# Tuning a minibinder against ATP synthase subunit delta

The target is ATP synthase subunit delta from the FCB group, possibly one domain of it.

Target sequence: MNINKIGVRYAKALIALSVEKNIEDKVITDIRLINGLMHEEHRMEDFFKNPTVKMSDKIKFFQSVFQNNIDELTMKFLVMVINKGRELFLKDIFRNTIDFYRELKKIKEVTLITTNDIDSEIKENIINLMKNYFSKNYTIDIHHKVDEEQIGGFLLEVDNKQLDMTVKYQIETIKRDLINTTFQVKL

Starting minibinder: SFEEKFLEKFERFVEAVLEEFEEEFSEEEVEELEELREDVKEFVKENEKGDKEVAKLYFAVVIEELKELAEDGNPNLVKELQKLVDFVFN

Modelled complex:
């Protein structure tokens, strides 16, 4: 049984039904709450990993803790995962669910690394560059870090991939576009 | 109903594939087909109990399992899956 398949399968199912019901924002809020508690409270994870704990007791635990705080669909999903004996994959399921939700909502999280602090005008220009790079339909959420060792421009990290946005790269892109077209420069 | 039609065709699909082609499938593929069968049974069970949201969750899982089977590229599975799709949606 492929571990990656289980995490993806259940996440896609939850997202698909949540979207059909128009409650994906609430469901993702619930998933973040549960996932956060599982990472902060080791007793919760230890309880689920304990092979002597009955399936029914795991279900009762989720119900007692979350019943009044999460959407009914989220609770029923958790119960279904436990009934399938897949509760040890919950962290993987939640991670995939959050990732699919971000892609659904066209959100790209970008880490900007610079040698100095930058003002809001420069951040807005970088947002516009990223919208041109991916698609103007994406919302760009920038997290700024300063690294004094960064020289000759700035570094962008998107989905664990680095983009070289140095001045040299930008100039080379503009020059190439002017040669190939006589009009607007695009990233 | 659509759900009852779905169950009948899924059971026939799984039975036909396992009976005619089991020796051509890996142990993992057989396990995935049995899991699909179980999830379809849970879908029907929950639908008959009137728990529509749980039934829809199992149905969503079944759909993802079918997509996974279609992507695996086993010619005999794809051929049988096409028959199921044609029957259910035509």
């Amino acid at each position: 049984m492929n571990i990656n398949k289980i995490g993806v399968r259940y996440a896609k199912a939850l997202i698909a039904l949540s979207v059909e019901k128009n409650i994906e924002d609430k469901v993702i809020t619930d998933i973040r709450l549960i996932n956060g508690l599982m990472h902060e409270e080791h007793r919760m994870e230890d309880f689920f990993k304990n092979p002597t704990v009955k399936m029914s007791d795991k279900i009762k635990f989720f119900q007692s803790v979350f019943q009044n705080n999460i959407d009914e669909l989220t609770m029923k999903f958790l119960v279904m995962v436990i009934n399938k004996g897949r509760e040890l994959f919950l962290k993987d399921i939640f991670r995939n669910t959050i990732d699919f939700y971000r892609e659904l909502k066209k959100i790209k999280e970008v880490t900007l690394i610079t040698t100095n602090d930058i003002d809001s005008e420069i951040k807005e220009n970088i947002i516009n560059l990223m919208k041109n790079y991916f698609s103007k339909n994406y919302t760009i959420d920038i997290h700024h870090k300063v690294d004094e060792e960064q020289i000759g421009g700035f570094l962008l990290e998107v989905d664990n991939k680095q983009l070289d946005m140095t001045v040299k790269y930008q100039i080379e892109t503009i020059k190439r576009d002017l040669i190939n077209t006589t009009f607007q420069v695009k990233l | 109903s659509f759900e009852e039609k779905f169950l009948e065709k899924f059971e026939r699909f799984v039975e036909a594939v396992l009976e005619e082609f089991e020796e051509e499938f890996s142990e993992e593929e057989v396990e995935e087909l049995e899991e699909l069968r179980e999830d379809v049974k849970e879908f029907v069970k929950e639908n008959e109990k009137g728990d529509k949201e749980v039934a829809k969750l199992y149905f969503a899982v079944v759909i993802e399992e079918l997509k996974e089977l279609a992507e695996d590229g086993n010619p005999n599975l794809v051929k049988e899956l096409q028959k199921l799709v044609d029957f259910v949606f035509n």

All structures and binding effects described here are computed predictions, and none comes from an experiment.

## Candidate 1: E64W and D72Q

What happens when the binder takes tryptophan at position 64 in helix 3 and glutamine at loop position 72?

Result: The candidate comes out behind in the prediction, so the starting design remains the template, meaning the best design so far. Glu64 lies against the target's Lys12 and Ala13, whereas Trp64 keeps only Lys12. Neutral Gln72 gives up the salt bridge to target Lys5 and merely grazes it. Either mutation could be responsible.

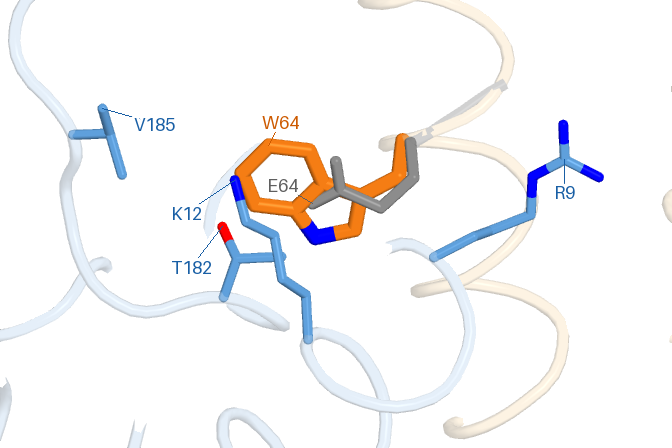
E64W, with the old binder overlaid on the new pose, shows the old side chain in gray, the new in orange, and target Arg9, Lys12, Thr182 and Val185 in blue. Dashes in these pictures mark polar contacts in a single prediction; the text goes by what most predictions agree on, which may be fewer bonds.

## Candidate 2: E64H

How does a smaller ring, histidine, fare as the sole mutation at binder position 64?

Result: It underperforms the template in silico. Like tryptophan, histidine keeps target Lys12 but loses Ala13. In both candidates, binder Lys56 gains a salt bridge to target Glu20 while binder Leu57 leaves target Lys76. A rigid ring may suit this spot less than flexible glutamate does.

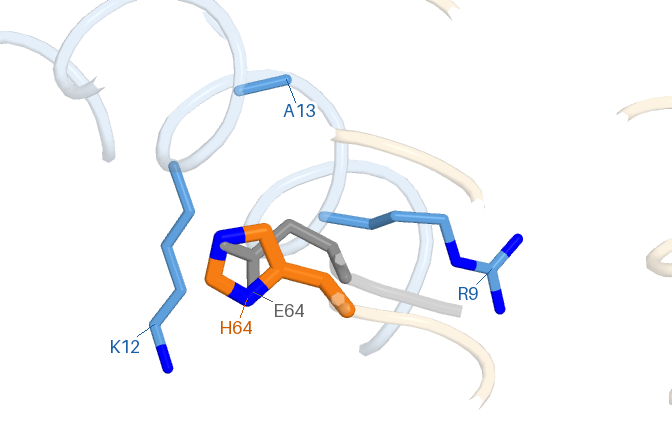
E64H is shown with target Arg9, Lys12 and Ala13.

## Candidate 3: K56V

Does replacing Lys56 in binder helix 3 with valine help or hurt?

Result: The mutation is computed to be unfavorable and is dropped. Both side chains touch target Leu17, and binder Glu28 gains a salt bridge to target Lys5, so the contacts do not explain the decline. Valine's weaker tendency to form helices is one possible cause.

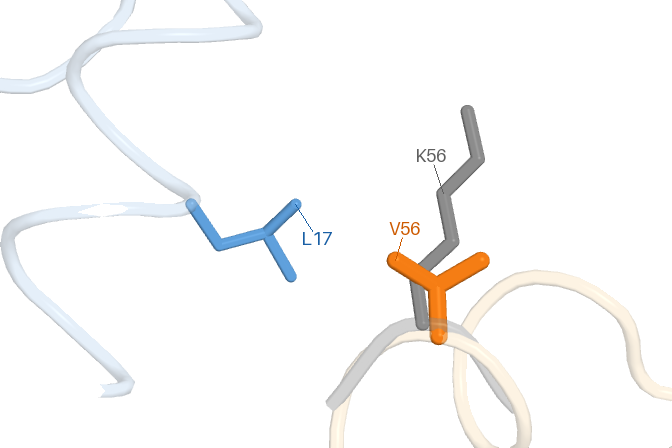
K56V appears beside target Leu17.

## Candidate 4: D72N and D86N

What follows when two binder aspartates, in a loop and in helix 4, become neutral asparagines?

Result: Predicted binding is about the same, and the template stays. Asn72 loses the salt bridge to target Lys5, while position 86 has no lasting contact in either form. That bridge appears dispensable, which points toward Trp64 as the likelier liability in candidate 1.

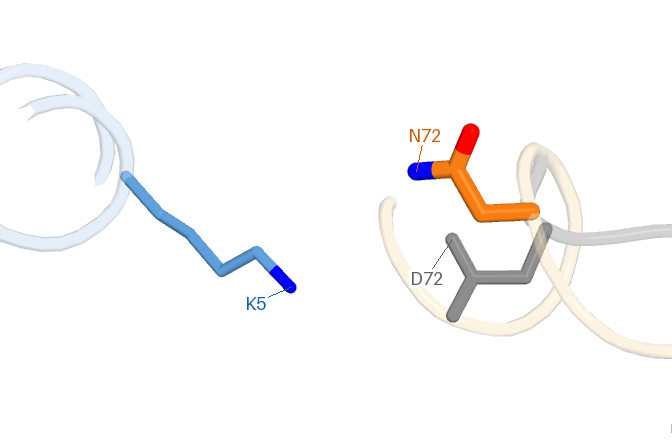
D72N is drawn with target Lys5.

## Candidate 5: V14A and E53L

How does the binder respond to alanine at position 14 in helix 1 and leucine at position 53 in helix 3?

Result: The pair is expected to enhance affinity, and this candidate becomes the template. Glu53 forms salt bridges with target Lys21 and Lys76 but sits near the target's negatively charged Glu72. With the binder resettled, Leu53 nestles against all three and target Leu73. Leucine plausibly relieves repulsion while covering the nonpolar stems of these side chains. Position 14 makes no stable contact, though an indirect contribution remains possible.

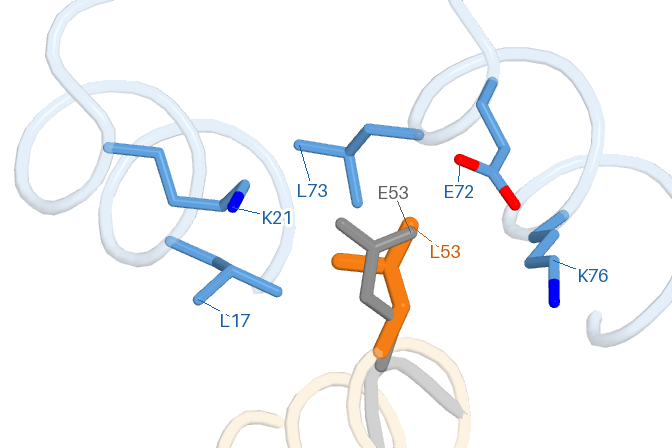
E53L is shown among target Leu17, Lys21, Glu72, Leu73 and Lys76, with the old binder overlaid on the new pose.

## Candidate 6: V61F

What is the effect of enlarging Val61 in binder helix 3 to phenylalanine?

Result: This candidate falls behind the new template in the prediction. Valine rests against target Arg9, Tyr10 and Met80. Phenylalanine leaves Arg9 and adds target Ala13, Phe77 and Lys84, and the binder moves. The ring may be too large for the site, touching more residues at the cost of the overall fit.

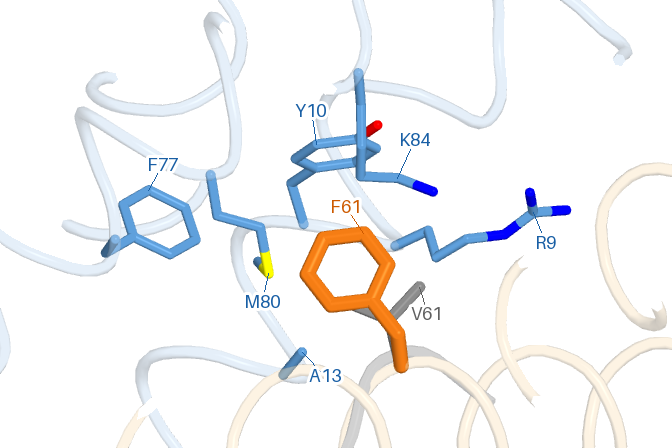
V61F appears with target Arg9, Tyr10, Ala13, Phe77, Met80 and Lys84.

## Candidate 7: F43Y and E64Q

What comes of adding a hydroxyl to Phe43 in binder helix 2 while turning Glu64 into its amide?

Result: The candidate ties with the template in silico and is not adopted. Neither residue at position 43 engages the target consistently. Gln64 keeps target Lys12 and Ala13 and adds Arg9, suggesting that shape matters more here than negative charge.

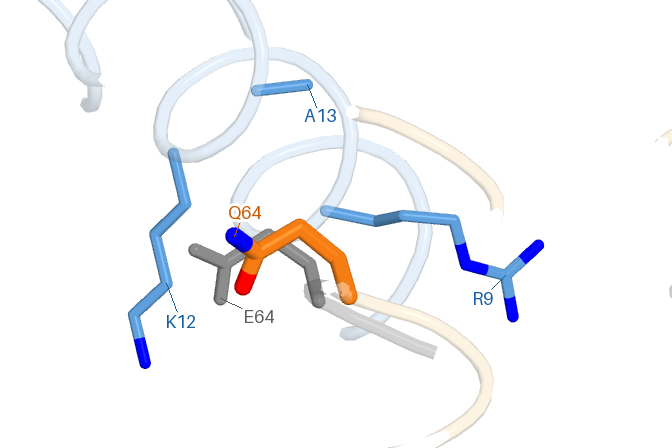
E64Q is drawn with target Arg9, Lys12 and Ala13.

## Candidate 8: L53E and Q82K

What if binder position 53 returns to glutamate while Gln82 in helix 4 becomes lysine?

Result: These mutations are expected to reduce affinity, so the template stands. The binder repositions, and Glu53 trades leucine's packing for salt bridges to target Lys21 and Lys76, again close to target Glu72. Position 82 forms no persistent contact. Because Ala14 is still present, this supports Leu53 as the source of the earlier gain, although Q82K prevents a clean comparison.

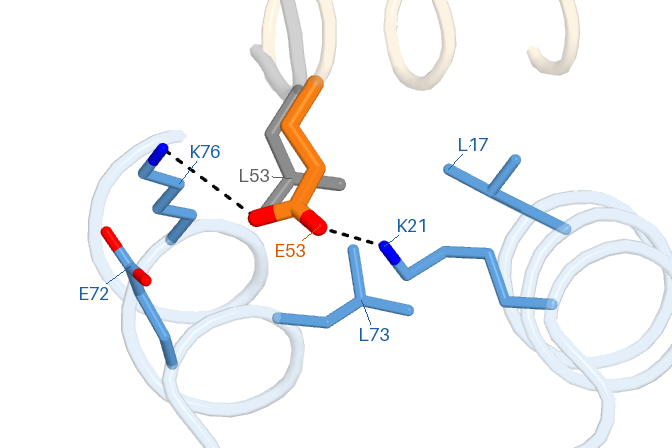
L53E is shown among target Leu17, Lys21, Glu72, Leu73 and Lys76.

## Candidate 9: V54W

How does tryptophan compare with valine at position 54 of binder helix 3?

Result: Tryptophan is computed to be unfavorable, and valine stays. The larger side chain keeps target Lys76 and reaches Val79 and Met80. However, the binder docks differently, and its Asp51 loses the salt bridge to Lys76 even as its Lys56 gains one to target Glu20. The bulk probably disturbs more than the extra packing repays.

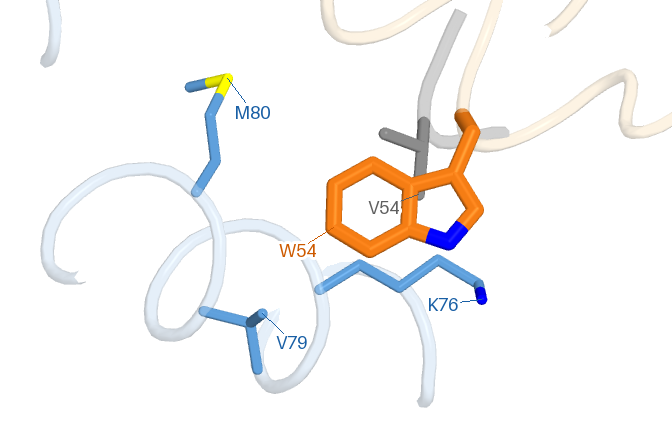
V54W appears with target Lys76, Val79 and Met80.

## Candidate 10: K67L

Does it matter if Lys67 in binder helix 3 becomes leucine?

Result: The candidate underperforms in silico and is set aside. Neither residue holds a stable contact with the target, so the interface offers no direct explanation. Replacing a charge with a hydrophobic group can be costly if the position faces water.

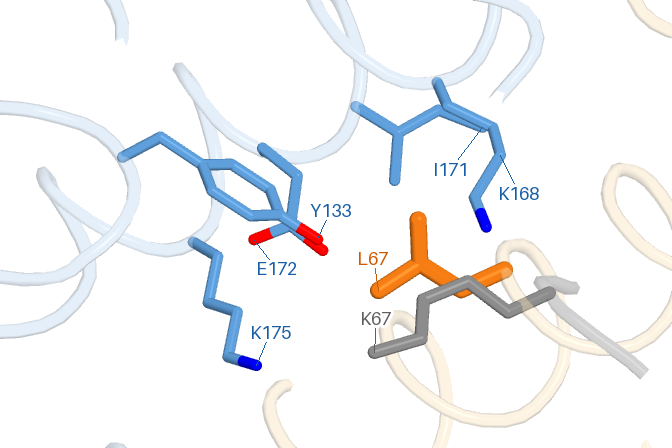
K67L is drawn with target Tyr133, Lys168, Ile171, Glu172 and Lys175.

## Candidate 11: E64R and L66M

What do a charge reversal at position 64 and a methionine at position 66, both in binder helix 3, produce?

Result: The template comes out ahead of this candidate in the prediction. Arg64 still touches target Lys12 and Ala13, and position 66 remains unengaged. As the binder shifts, its Glu38 and Lys56 gain salt bridges to target Lys84 and Glu20, respectively, but its Val61 leaves target Met80. A positive charge near target Arg9 and Lys12 may be unwelcome, though L66M could also contribute.

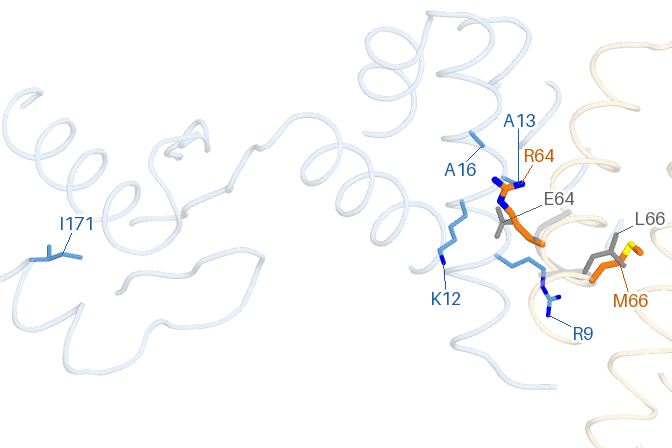
E64R and L66M are shown with target Arg9, Lys12, Ala13, Ala16 and Ile171.

## Candidate 12: E65D and P75E

How does the binder fare when Glu65 in helix 3 shortens to aspartate and Pro75 in helix 4 becomes glutamate?

Result: The pair is computed to be strongly unfavorable and is discarded. Asp65 preserves both packing and a salt bridge with target Arg9, but the binder moves and its Glu68 loses its own bridge to that arginine. The shorter acid may pull the helix out of alignment, or removing proline may alter the backbone. The two effects cannot be separated.

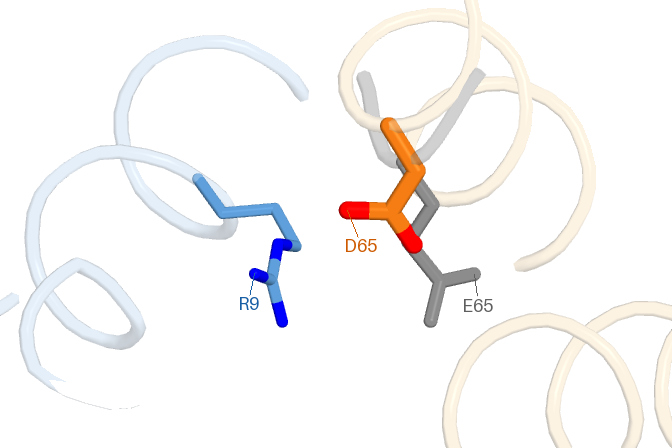
E65D appears beside target Arg9.

## Candidate 13: D39E

What does lengthening Asp39 in binder helix 2 by one methylene group do?

Result: The candidate outperforms the template in silico and replaces it. Glu39 retains the salt bridge to target Lys84 while the binder settles differently. Binder Asp51 and Tyr58 gain packing against target Lys76 and Lys84, respectively, and binder Lys56 pairs with target Glu20. In exchange, binder Glu35 loses its bridge to target Arg86, and binder Tyr58 and Val61 leave target Met80. The longer reach may preserve the Lys84 pairing while allowing a better overall fit.

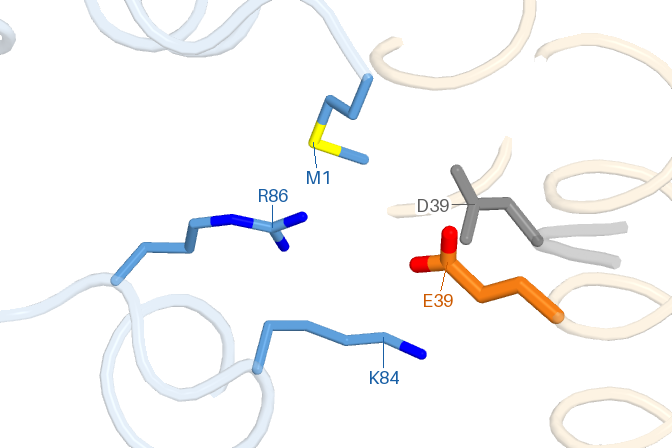
D39E is shown with target Met1, Lys84 and Arg86, with the old binder overlaid on the new pose.

## Candidate 14: F43H

What happens when Phe43 in binder helix 2 becomes the more polar histidine?

Result: Expected affinity is essentially unchanged, and the template stays. Phenylalanine only brushes target Lys84, whereas histidine forms a hydrogen bond with it. Binder Glu39 meanwhile loses its salt bridge to that lysine, so one polar partner seems simply to replace another.

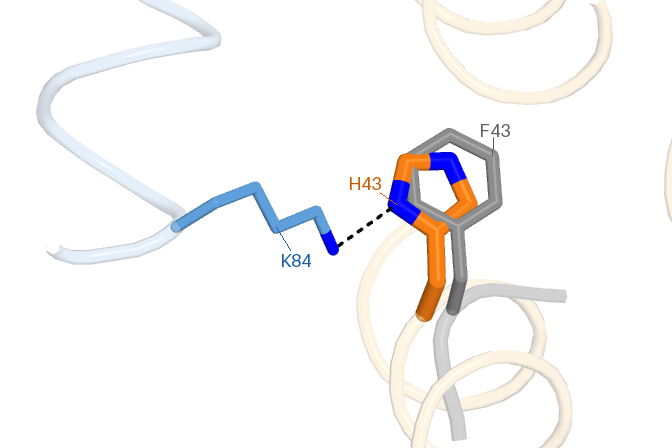
F43H is drawn beside target Lys84.

## Candidate 15: E19K and F89M

How do lysine at position 19 in binder helix 1 and methionine at position 89 in helix 4 perform together?

Result: They finish level with the template in the prediction and are not kept. Position 19 has no lasting target contact with either charge. Met89 covers target Ala16, Leu17 and Glu20 as phenylalanine does, suggesting that this patch does not require an aromatic ring.

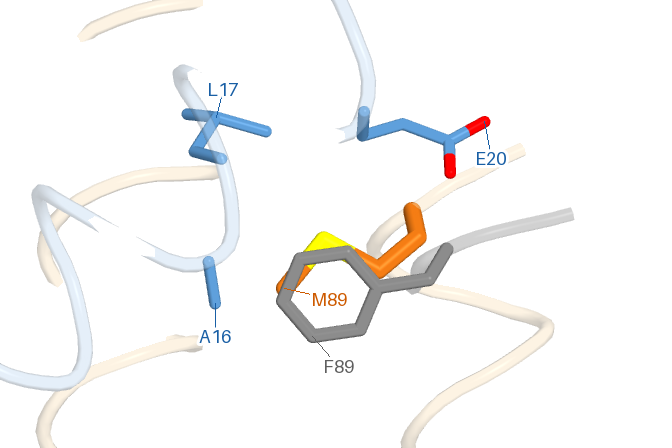
F89M appears with target Ala16, Leu17 and Glu20.

## Candidate 16: F89M

What does the binder's F89M mutation do by itself?

Result: It is computed to be roughly neutral, leaving the template in place. This time Met89 keeps only target Leu17, and binder Lys56 loses its bridge to target Glu20. New packing by binder Glu39, Tyr58 and Glu64 against target Lys84, Met80 and Ala13, respectively, may offset those losses.

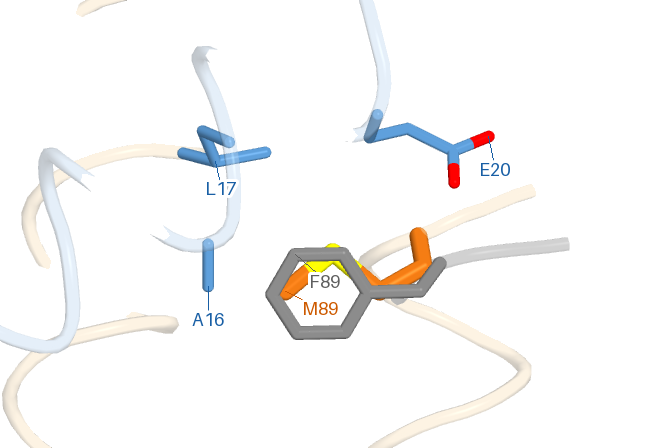
F89M alone is shown with target Ala16, Leu17 and Glu20.

## The final design

The best design is candidate 13, which carries V14A, D39E and E53L. It comes out far ahead of the start in the prediction, and its interface is modelled with confidence.

Final sequence: SFEEKFLEKFERFAEAVLEEFEEEFSEEEVEELEELREEVKEFVKENEKGDKLVAKLYFAVVIEELKELAEDGNPNLVKELQKLVDFVFN

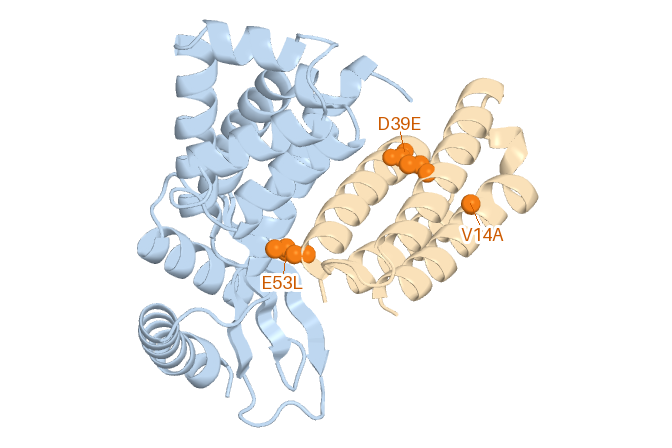
The final complex shows the target in pale blue and the binder in pale orange, with side chains that differ from the start as orange spheres.

## What this target wants from a binder

The predictions favor a hydrophobic stripe along binder helix 3. Leu53 and Leu57 cover target Leu17, Leu73 and Lys76, with Leu57 also reaching Phe77 and Met80. Compact side chains at binder positions 54, 60 and 61 complete the stripe. From helix 4, either phenylalanine or methionine at position 89 can cover target Leu17.

Around this core, the predictions favor charged side chains with enough reach. Binder Glu39 pairs with target Lys84, Asp51 with target Lys76, Glu65 and Glu68 with target Arg9, and Lys56 with target Glu20. Binder position 64 suits glutamate or glutamine.

In the binder, the predictions disfavor aromatic rings at positions 54, 61 and 64, valine at 56 and leucine at 67. Glutamate at 53, arginine at 64 and especially the combination of E65D and P75E also look costly, though that evidence comes from paired mutations. Overall, a side chain's fit appears to matter more than how many target residues it touches.